The target was FAD:protein FMN transferase from the PVC group.

Target sequence: MSYLYHTCLLLSTLSGNQQCTESEILHRYEFQEVHMGVQWRIVLYATDKPIANNASQIAFRRVKELNKVLSDYDPNSELNQLCQLSGPGKPVKVSPDLFQVLKRSQALSRETAGAFDVTISPVVRLWRRARRRKELPDSERLQAARDLVGYELMRLSEQNQTVELLKPGMRLDLGGIAKGYAADVAIRVLQEQGIDRVMIDASGDLSLGAPPPGSCGWKIGISSTDAPDAKIDRYLMLRDCAVATSGDAFQHVVINGTRYSHIVNPHTGLGLNDHSRVTVIAPDGITADSLASAISVLGPEKGIALLSQKPGTACLILRHEQDQLKSYESPCFSCFEASQTAP

Starting binder sequence: MVKIKILFEKKTKDGSVSIKYQEDTDENADVHELIFFDRKYKGKSYWADLFYFRNYYFVDDDDNIYQFETKKDAFKKFLKVIKKLLKISDND

Structure prediction before any mutation:
């Protein structure tokens, strides 16, 4: 049990039971919209409904704009327009948002020796077809797609804000990082509107600001199992951070008795064969989202070792091994758990 | 369960053409309905997929993804592309 959660709870009870007018002046509001292919939920605290409505609309509008920049599925997105200009000697000026995401993506690719690699898109697209048709990718097309993969084939110039894709036909997949980035931007937009007490839930990926009034954090339920209807049996107490989950319980295919995940190993060109769920806590959404994706490829040992160099991060990995569910935790994951008892 | 219905199929000296409808009744499946075109011609393969997953999608054999609000518009694009793919010959 963490003394930090115990101490925080004790301090709130030591307020002398004074009636806090601050908790009575903020009200809880909740808003829901579909963005980036998933449902987004914003829970925030504000003094009145007009302020809450206005702030949430500005945040959602910003997320909608980011989807036009970052979407793999929108052929007219800035991302896909960049990919249409692939080829050596063709640097493309890009928006600050796209440049930031690609810069962070390439940094993580270097740290993970390519286990995280946004240039994997040509292979990912073949696996999307494989899942639709319930058949393995064509071997010649798979090899051609693999020849277009390499994070070193993406050249960034910070001075010029340009991106160059060195081989014609290269494509980029930001599915492992874009939601986390968009949630970070949305949090900043809300904070600029004077809204600090906020939770953004993008289909289970959470980004958290200051806690609800009268609390030390947001109470977040997680499961020690990866079943679709798994019961919540652990609780985290979180603030000013993000939580992202990566897993393949619903996004896989079985072909000739072999299970293939929607998450592709860039080194093999194949969907992952293991059945796992990775939950990452990190200081911001872009870090949590991208690390969850990276750790899914790296596995428990290398994934946990990666976090030892990253302050404020923790992970929980649930992995099926020979029909048994195994749990792996980074050393400080339990430091985020909620206390069950008062002092 | 997956069920496949052949909408059109023809074998030729130089290859084959098919249009198939696939239905997946597994409630956990991502894609429940798929219409797909395949042509083999002198050792080369051409294909196109039309399906529903949150929206109507059409994917061509260069892996370009097109999104539509209606099934009618998606099917119209699908027909236009398969007509082009059927006309590929040695003179192209």

Every statement about binding here rests on a prediction, with structures and outcomes alike computed rather than measured.

## Step 1: position 49

Mutating binder Asp49 to Asn was predicted to weaken binding, so the starting design remained the template. In strand 4, Asp49 had lain against target Arg132 and formed salt bridges with Arg132 and Arg133. The variant could not be placed reliably on the target. Asn is similar in size but neutral, which suggests that the negative charge mattered beside these arginines.

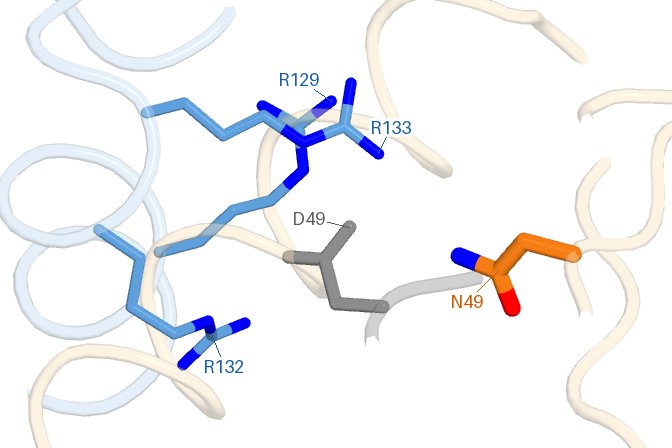
Asp49 to Asn, overlaid on the template's pose, with the old side chain gray, the new one orange, and target Arg129, Arg132 and Arg133 blue. Here and below, any dashes link polar atoms that lie close in one sampled model; a bond that most other predictions lack is treated as absent in the text.

## Step 2: positions 24, 34, 54 and 65

Together, Asp24 to Gln, Leu34 to Phe, Arg54 to Lys and Ile65 to Val ranked worse than the template and were dropped. Binder Asp24 had paired with target Lys134, and Leu34 had rested against target Arg132 and Arg133. Binder Arg54 had hydrogen-bonded to the backbone of target Gly37, while Ile65 met target Tyr73. No dependable pose emerged, and the loss could not be assigned to any single mutation.

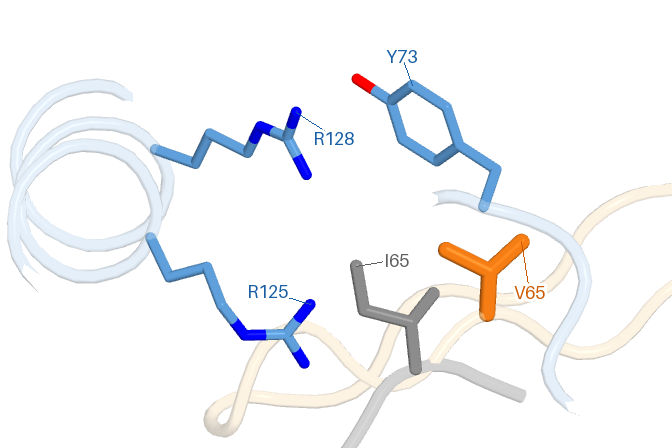
Binder Ile65 to Val, with target Tyr73, Arg125 and Arg128.

## Step 3: position 36

The Phe36 to Tyr variant ranked far better and became the template. Either ring at this strand 3 position lay against target Arg133. Elsewhere, binder Val2 gained contact with target Lys134 and binder Phe58 with target Tyr73, while binder Arg54 traded its hydrogen bond to target Gly37 for packing. The added hydroxyl may have shifted how the binder sat, but the local contacts did not explain so large a gain.

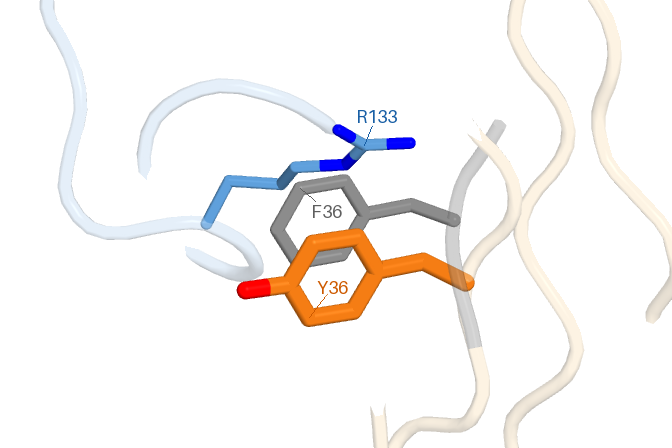
Binder Phe36 to Tyr, beside target Arg133.

## Step 4: positions 36, 49, 51 and 65

Combining Tyr36 to Phe, Asp49 to Gly, Phe51 to Arg and Ile65 to Val was predicted to be very damaging, and the template was kept. The binder's placement became uncertain. The set reversed step 3, removed the acid tested in step 1, put a positive charge where Phe51 had met target Arg132, and shortened a side chain near target Tyr73. The earlier single mutations make the first two changes likely contributors.

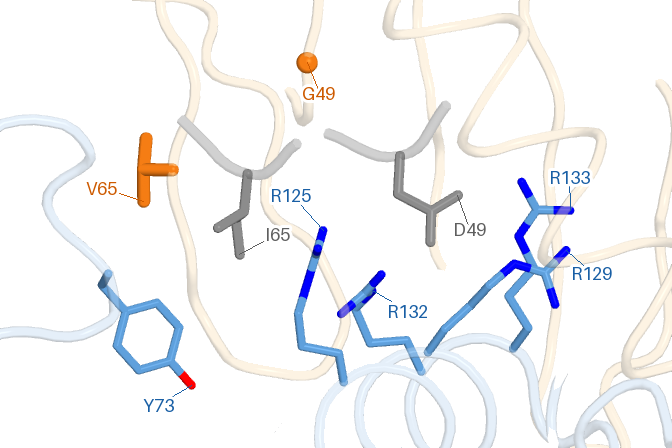
Ile65 to Val and Asp49 to Gly, overlaid on the template's pose, with target Tyr73, Arg125, Arg129, Arg132 and Arg133.

## Step 5: position 55

Asn55 to Thr, in a binder loop, underperformed in silico and was not retained. Asn55 had touched target Val34, whereas Thr found no lasting partner. Contacts around target Tyr73 were rearranged, and binder Asp60 lost its salt bridge to target Arg125 and its packing against Arg132. The branched Thr may have altered the loop and displaced the adjoining strand.

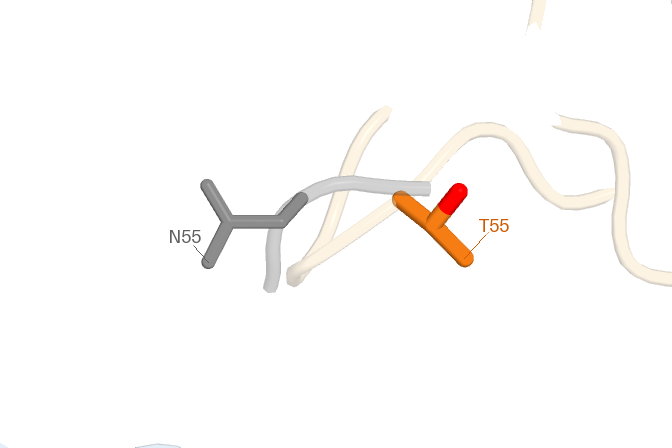
Asn55 to Thr, with the old binder overlaid on the new pose and no target residue near enough to draw.

## Step 6: position 36

Changing Tyr36 to Glu was predicted to weaken binding greatly, so Tyr stayed. The ring had lain against target Arg133, and without it the modelled complex was unreliable. Although Glu complements arginine in charge, this position appeared to need an aromatic face, which both Phe and Tyr supplied.

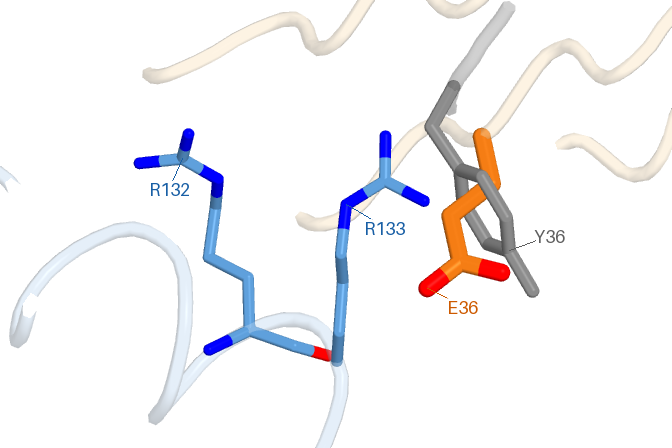
Binder Tyr36 to Glu, with target Arg132 and Arg133.

## Step 7: positions 38, 47, 58 and 60

A variant carrying Asp38 to Glu, Trp47 to Gln, Phe58 to Met and Asp60 to Gln ranked far worse and was discarded. Binder residue 38 lost its salt bridge to target Arg133 and came near the like charge of target Glu135. Met58 only grazed target Tyr73, where Phe had packed. Gln60 hydrogen-bonded to target Arg132 but lacked the salt bridges Asp had made to Arg125 and Arg132. Gln47 kept contact with target Arg129 and added a hydrogen bond. The new contacts apparently did not offset the losses, although no mutation was tested alone.

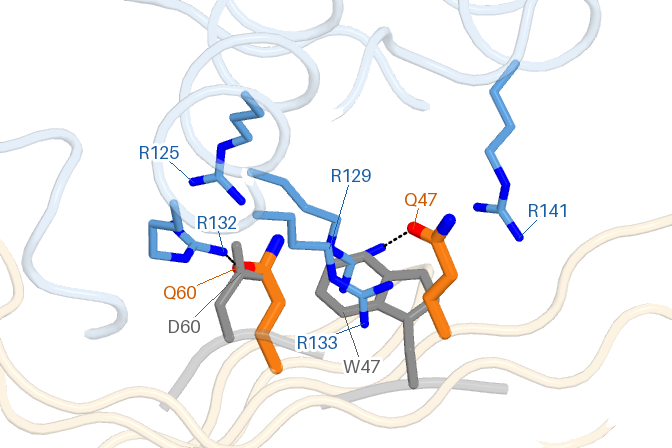
Trp47 to Gln and Asp60 to Gln, with target Arg125, Arg129, Arg132, Arg133 and Arg141.

## Step 8: positions 2, 51, 60 and 67

Val2 to Asp, Phe51 to Glu, Asp60 to Arg and Gln67 to Tyr were jointly predicted to be very harmful, and none was kept. In the template, Val2 had contacted target Lys134, Phe51 had met target Arg132, and Gln67 had brushed target Tyr73. Reversing the charge at position 60, beside target Arg125 and Arg132, plausibly caused repulsion. With several changes and no trustworthy pose, the cause remained unresolved.

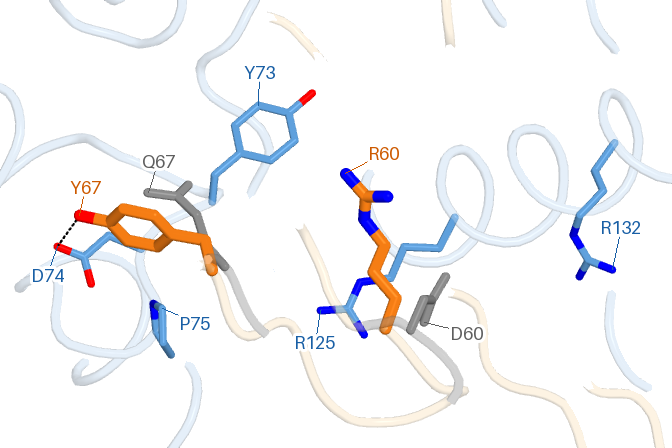
Gln67 to Tyr and Asp60 to Arg, with target Tyr73, Asp74, Pro75, Arg125 and Arg132.

## Step 9: position 60

Asp60 to Glu outperformed the template in silico and was carried forward. This strand 5 residue kept its salt bridges with target Arg125 and Arg132, though it no longer packed against the latter. Binder Asp62 also gained contact with target Arg141. The extra methylene may have let the carboxylate reach the arginines more comfortably.

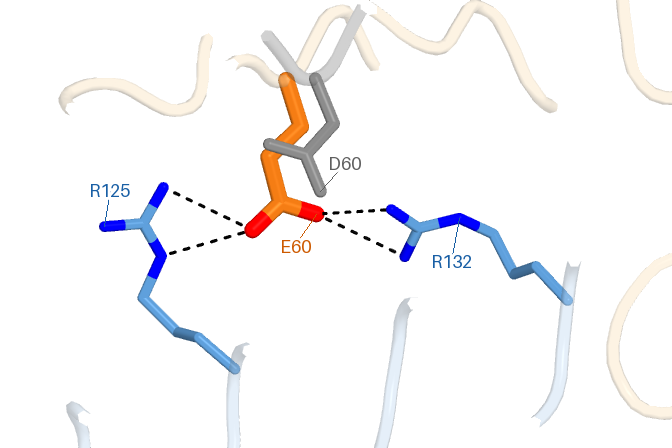
Binder Asp60 to Glu, with target Arg125 and Arg132.

## Step 10: position 31

Replacing Val31 with Ile was predicted to be harmless but brought no advantage, so Val remained. Both side chains reached from a binder loop to rest on target Arg132, and the additional carbon found no new partner.

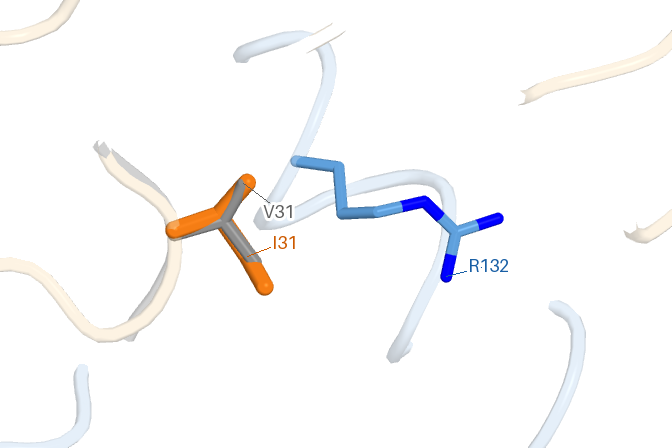
Binder Val31 to Ile, beside target Arg132.

## Step 11: position 66

With Tyr66 to His, the design ranked about the same, and the template stood. From strand 6, His sat against target Pro75, which Tyr had only skimmed, but binder Asp62 lost contact with target Arg141. These changes may have cancelled out, or neither may have mattered much.

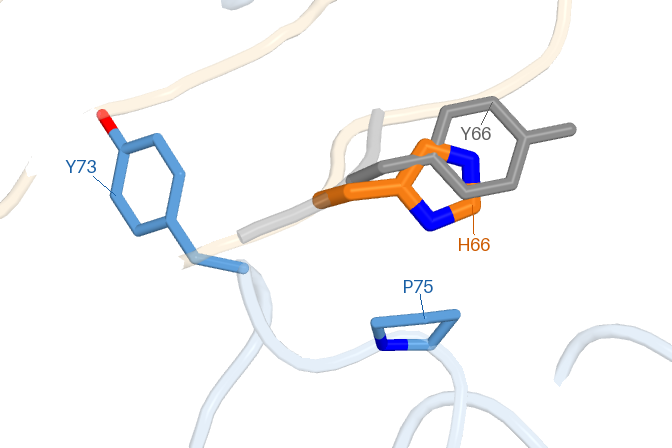
Binder Tyr66 to His, with target Tyr73 and Pro75.

## Step 12: position 60

Glu60 to Pro was predicted to be severely damaging and was rejected. The salt bridges to target Arg125 and Arg132 gave way to a faint contact with Arg132. Binder Asp38 also lost its pairing with target Arg129, and nearby backbone hydrogen bonds were rearranged. Pro lacks a charge and fits poorly in strands, so both electrostatics and backbone shape probably suffered.

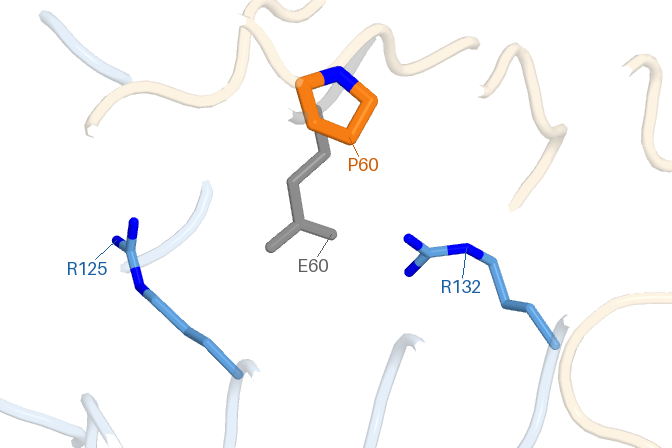
Binder Glu60 to Pro, with target Arg125 and Arg132.

## Step 13: position 67

The mutation Gln67 to Arg was predicted to strengthen binding and entered the template. In strand 6, Gln had made only glancing contact with target Tyr73, Asp74 and Pro75. Arg settled against Asp74 and Pro75 and formed a salt bridge with Asp74. Its length and positive charge seemed to suit this acidic spot in a largely basic site.

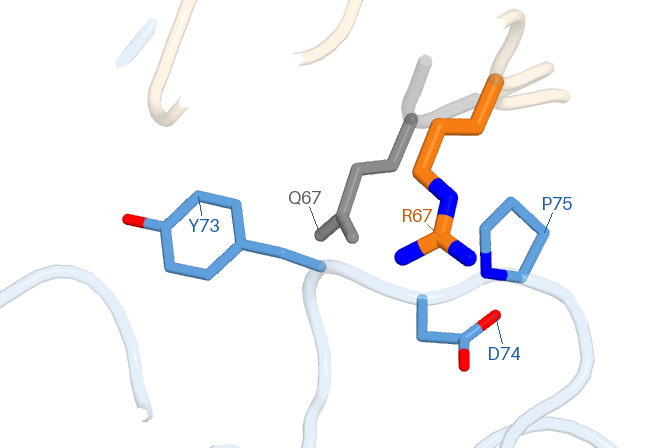
Binder Gln67 to Arg, with target Tyr73, Asp74 and Pro75.

## Step 14: position 64

Asn64 to Asp left the ranking essentially unchanged and was not adopted at this step. Either residue in binder strand 6 scarcely reached target Arg125, and no salt bridge formed. Merely placing an acid near an arginine was apparently not enough.

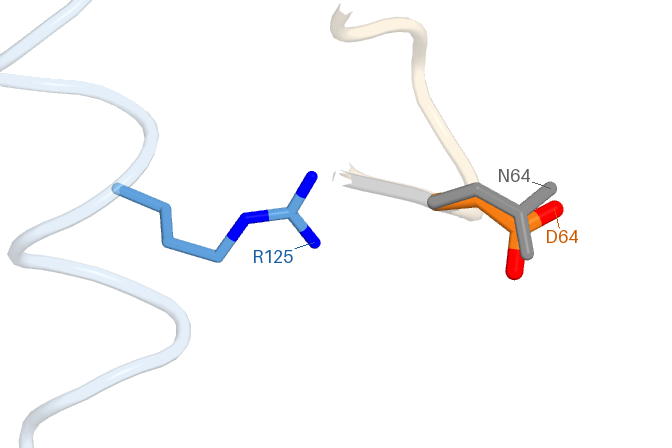
Binder Asn64 to Asp, near target Arg125.

## Step 15: positions 38, 53, 58 and 63

The set Asp38 to Gly, Phe53 to Met, Phe58 to Asn and Asp63 to Trp underperformed by a wide margin in silico and was dropped. Gly38 gave up the salt bridges to target Arg129 and Arg133, and neither Met53 nor Asn58 held target Tyr73 as the rings had. Trp63 hydrogen-bonded to target Arg171 through its backbone, while binder Gln22 and Phe37 lost hydrogen bonds to target Arg132 and Arg133, respectively. Lost charge pairing and lost aromatic packing could both have contributed.

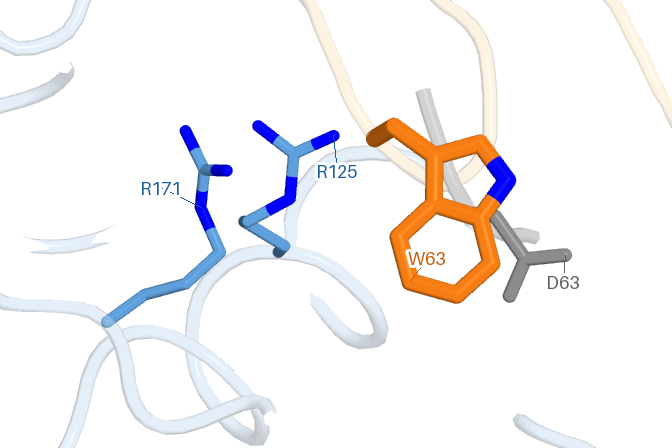
Binder Asp63 to Trp, with target Arg125 and Arg171.

## Step 16: position 28

Asn28 to Tyr was predicted to be tolerated without benefit, and the template was unchanged. The ring lay against target Phe250, which Asn had hardly reached. Both partners sat in loops, and the contacts did not reveal why closer packing brought no gain.

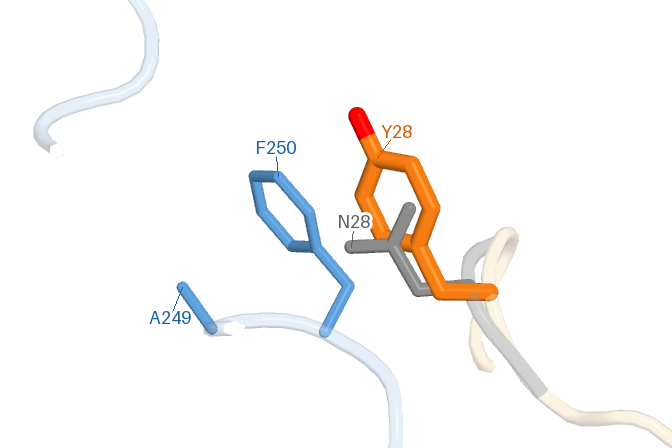
Binder Asn28 to Tyr, with target Ala249 and Phe250.

## Step 17: positions 30, 58, 64 and 65

Asp30 to Glu, Phe58 to Tyr, Asn64 to Asp and Ile65 to Leu were together predicted to be advantageous, and all were kept. In a binder loop, Glu30 preserved the salt bridge to target Arg131 and added packing against it. Tyr58 maintained the ring contact with target Tyr73. Leu65 also met Tyr73, whereas Ile in the template had only brushed target Pro75 and Arg125. Asp64 stayed at the fringe of target Arg125 and had been neutral alone, so the gain probably involved the other mutations, whose effects were not separated.

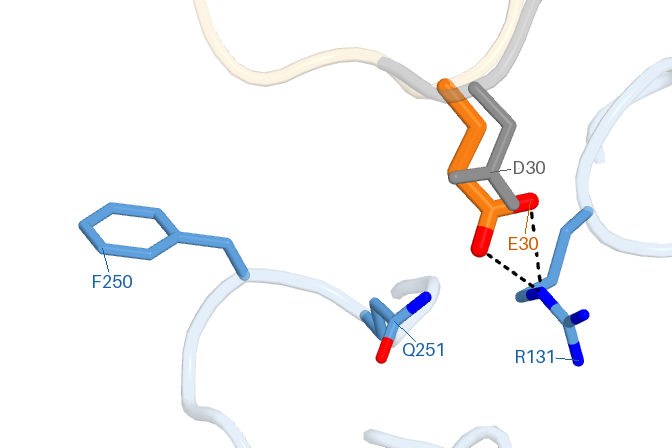
Binder Asp30 to Glu, with target Arg131, Phe250 and Gln251.

## The resulting design

The step 17 variant was the best overall and ranked far better than the start. It carried Asp30 to Glu, Phe36 to Tyr, Phe58 to Tyr, Asp60 to Glu, Asn64 to Asp, Ile65 to Leu and Gln67 to Arg, and its interface was predicted with confidence.

Final binder sequence: MVKIKILFEKKTKDGSVSIKYQEDTDENAEVHELIYFDRKYKGKSYWADLFYFRNYYYVEDDDDLYRFETKKDAFKKFLKVIKKLLKISDND

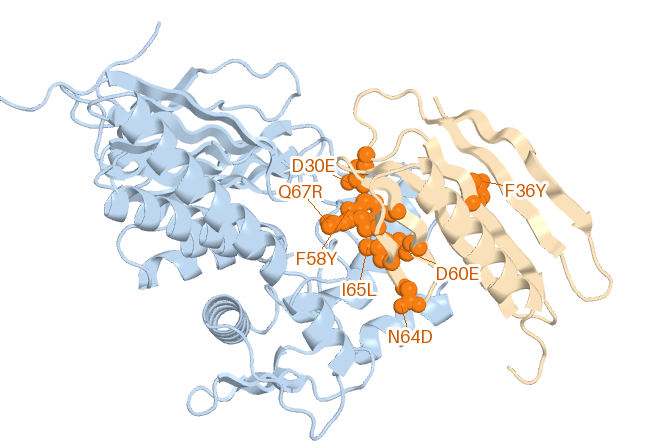
The final complex, with the target pale blue, the binder pale orange, and side chains that differ from the start as orange spheres.

## What the predictions favored

The predictions favored binder strands that presented both acids and aromatic rings to the target's basic stretch from Arg125 to Lys134. Single mutations gave the clearest support to Asp at binder position 49, Glu at 60 and Tyr at 36. Binder Asp24, Glu30, Asp38 and Asp62 supplied further modelled salt bridges, while Trp47 and Phe51 lay against target arginines, though their individual value was untested.

At the target loop from Tyr73 to Pro75, the favored binder placed Arg67 against target Asp74. It also had aromatic rings at 53 and 58 and Leu at 65 around target Tyr73, an arrangement supported only by combined mutations.

The predictions argued against neutralizing binder position 49, replacing the ring at 36 with an acid, or introducing Thr at 55 or Pro at 60. Every variant without an acid at 60 ranked far worse. Added bulk at binder positions 28 and 31, His at 66, or an acid at 64 alone brought no predicted benefit.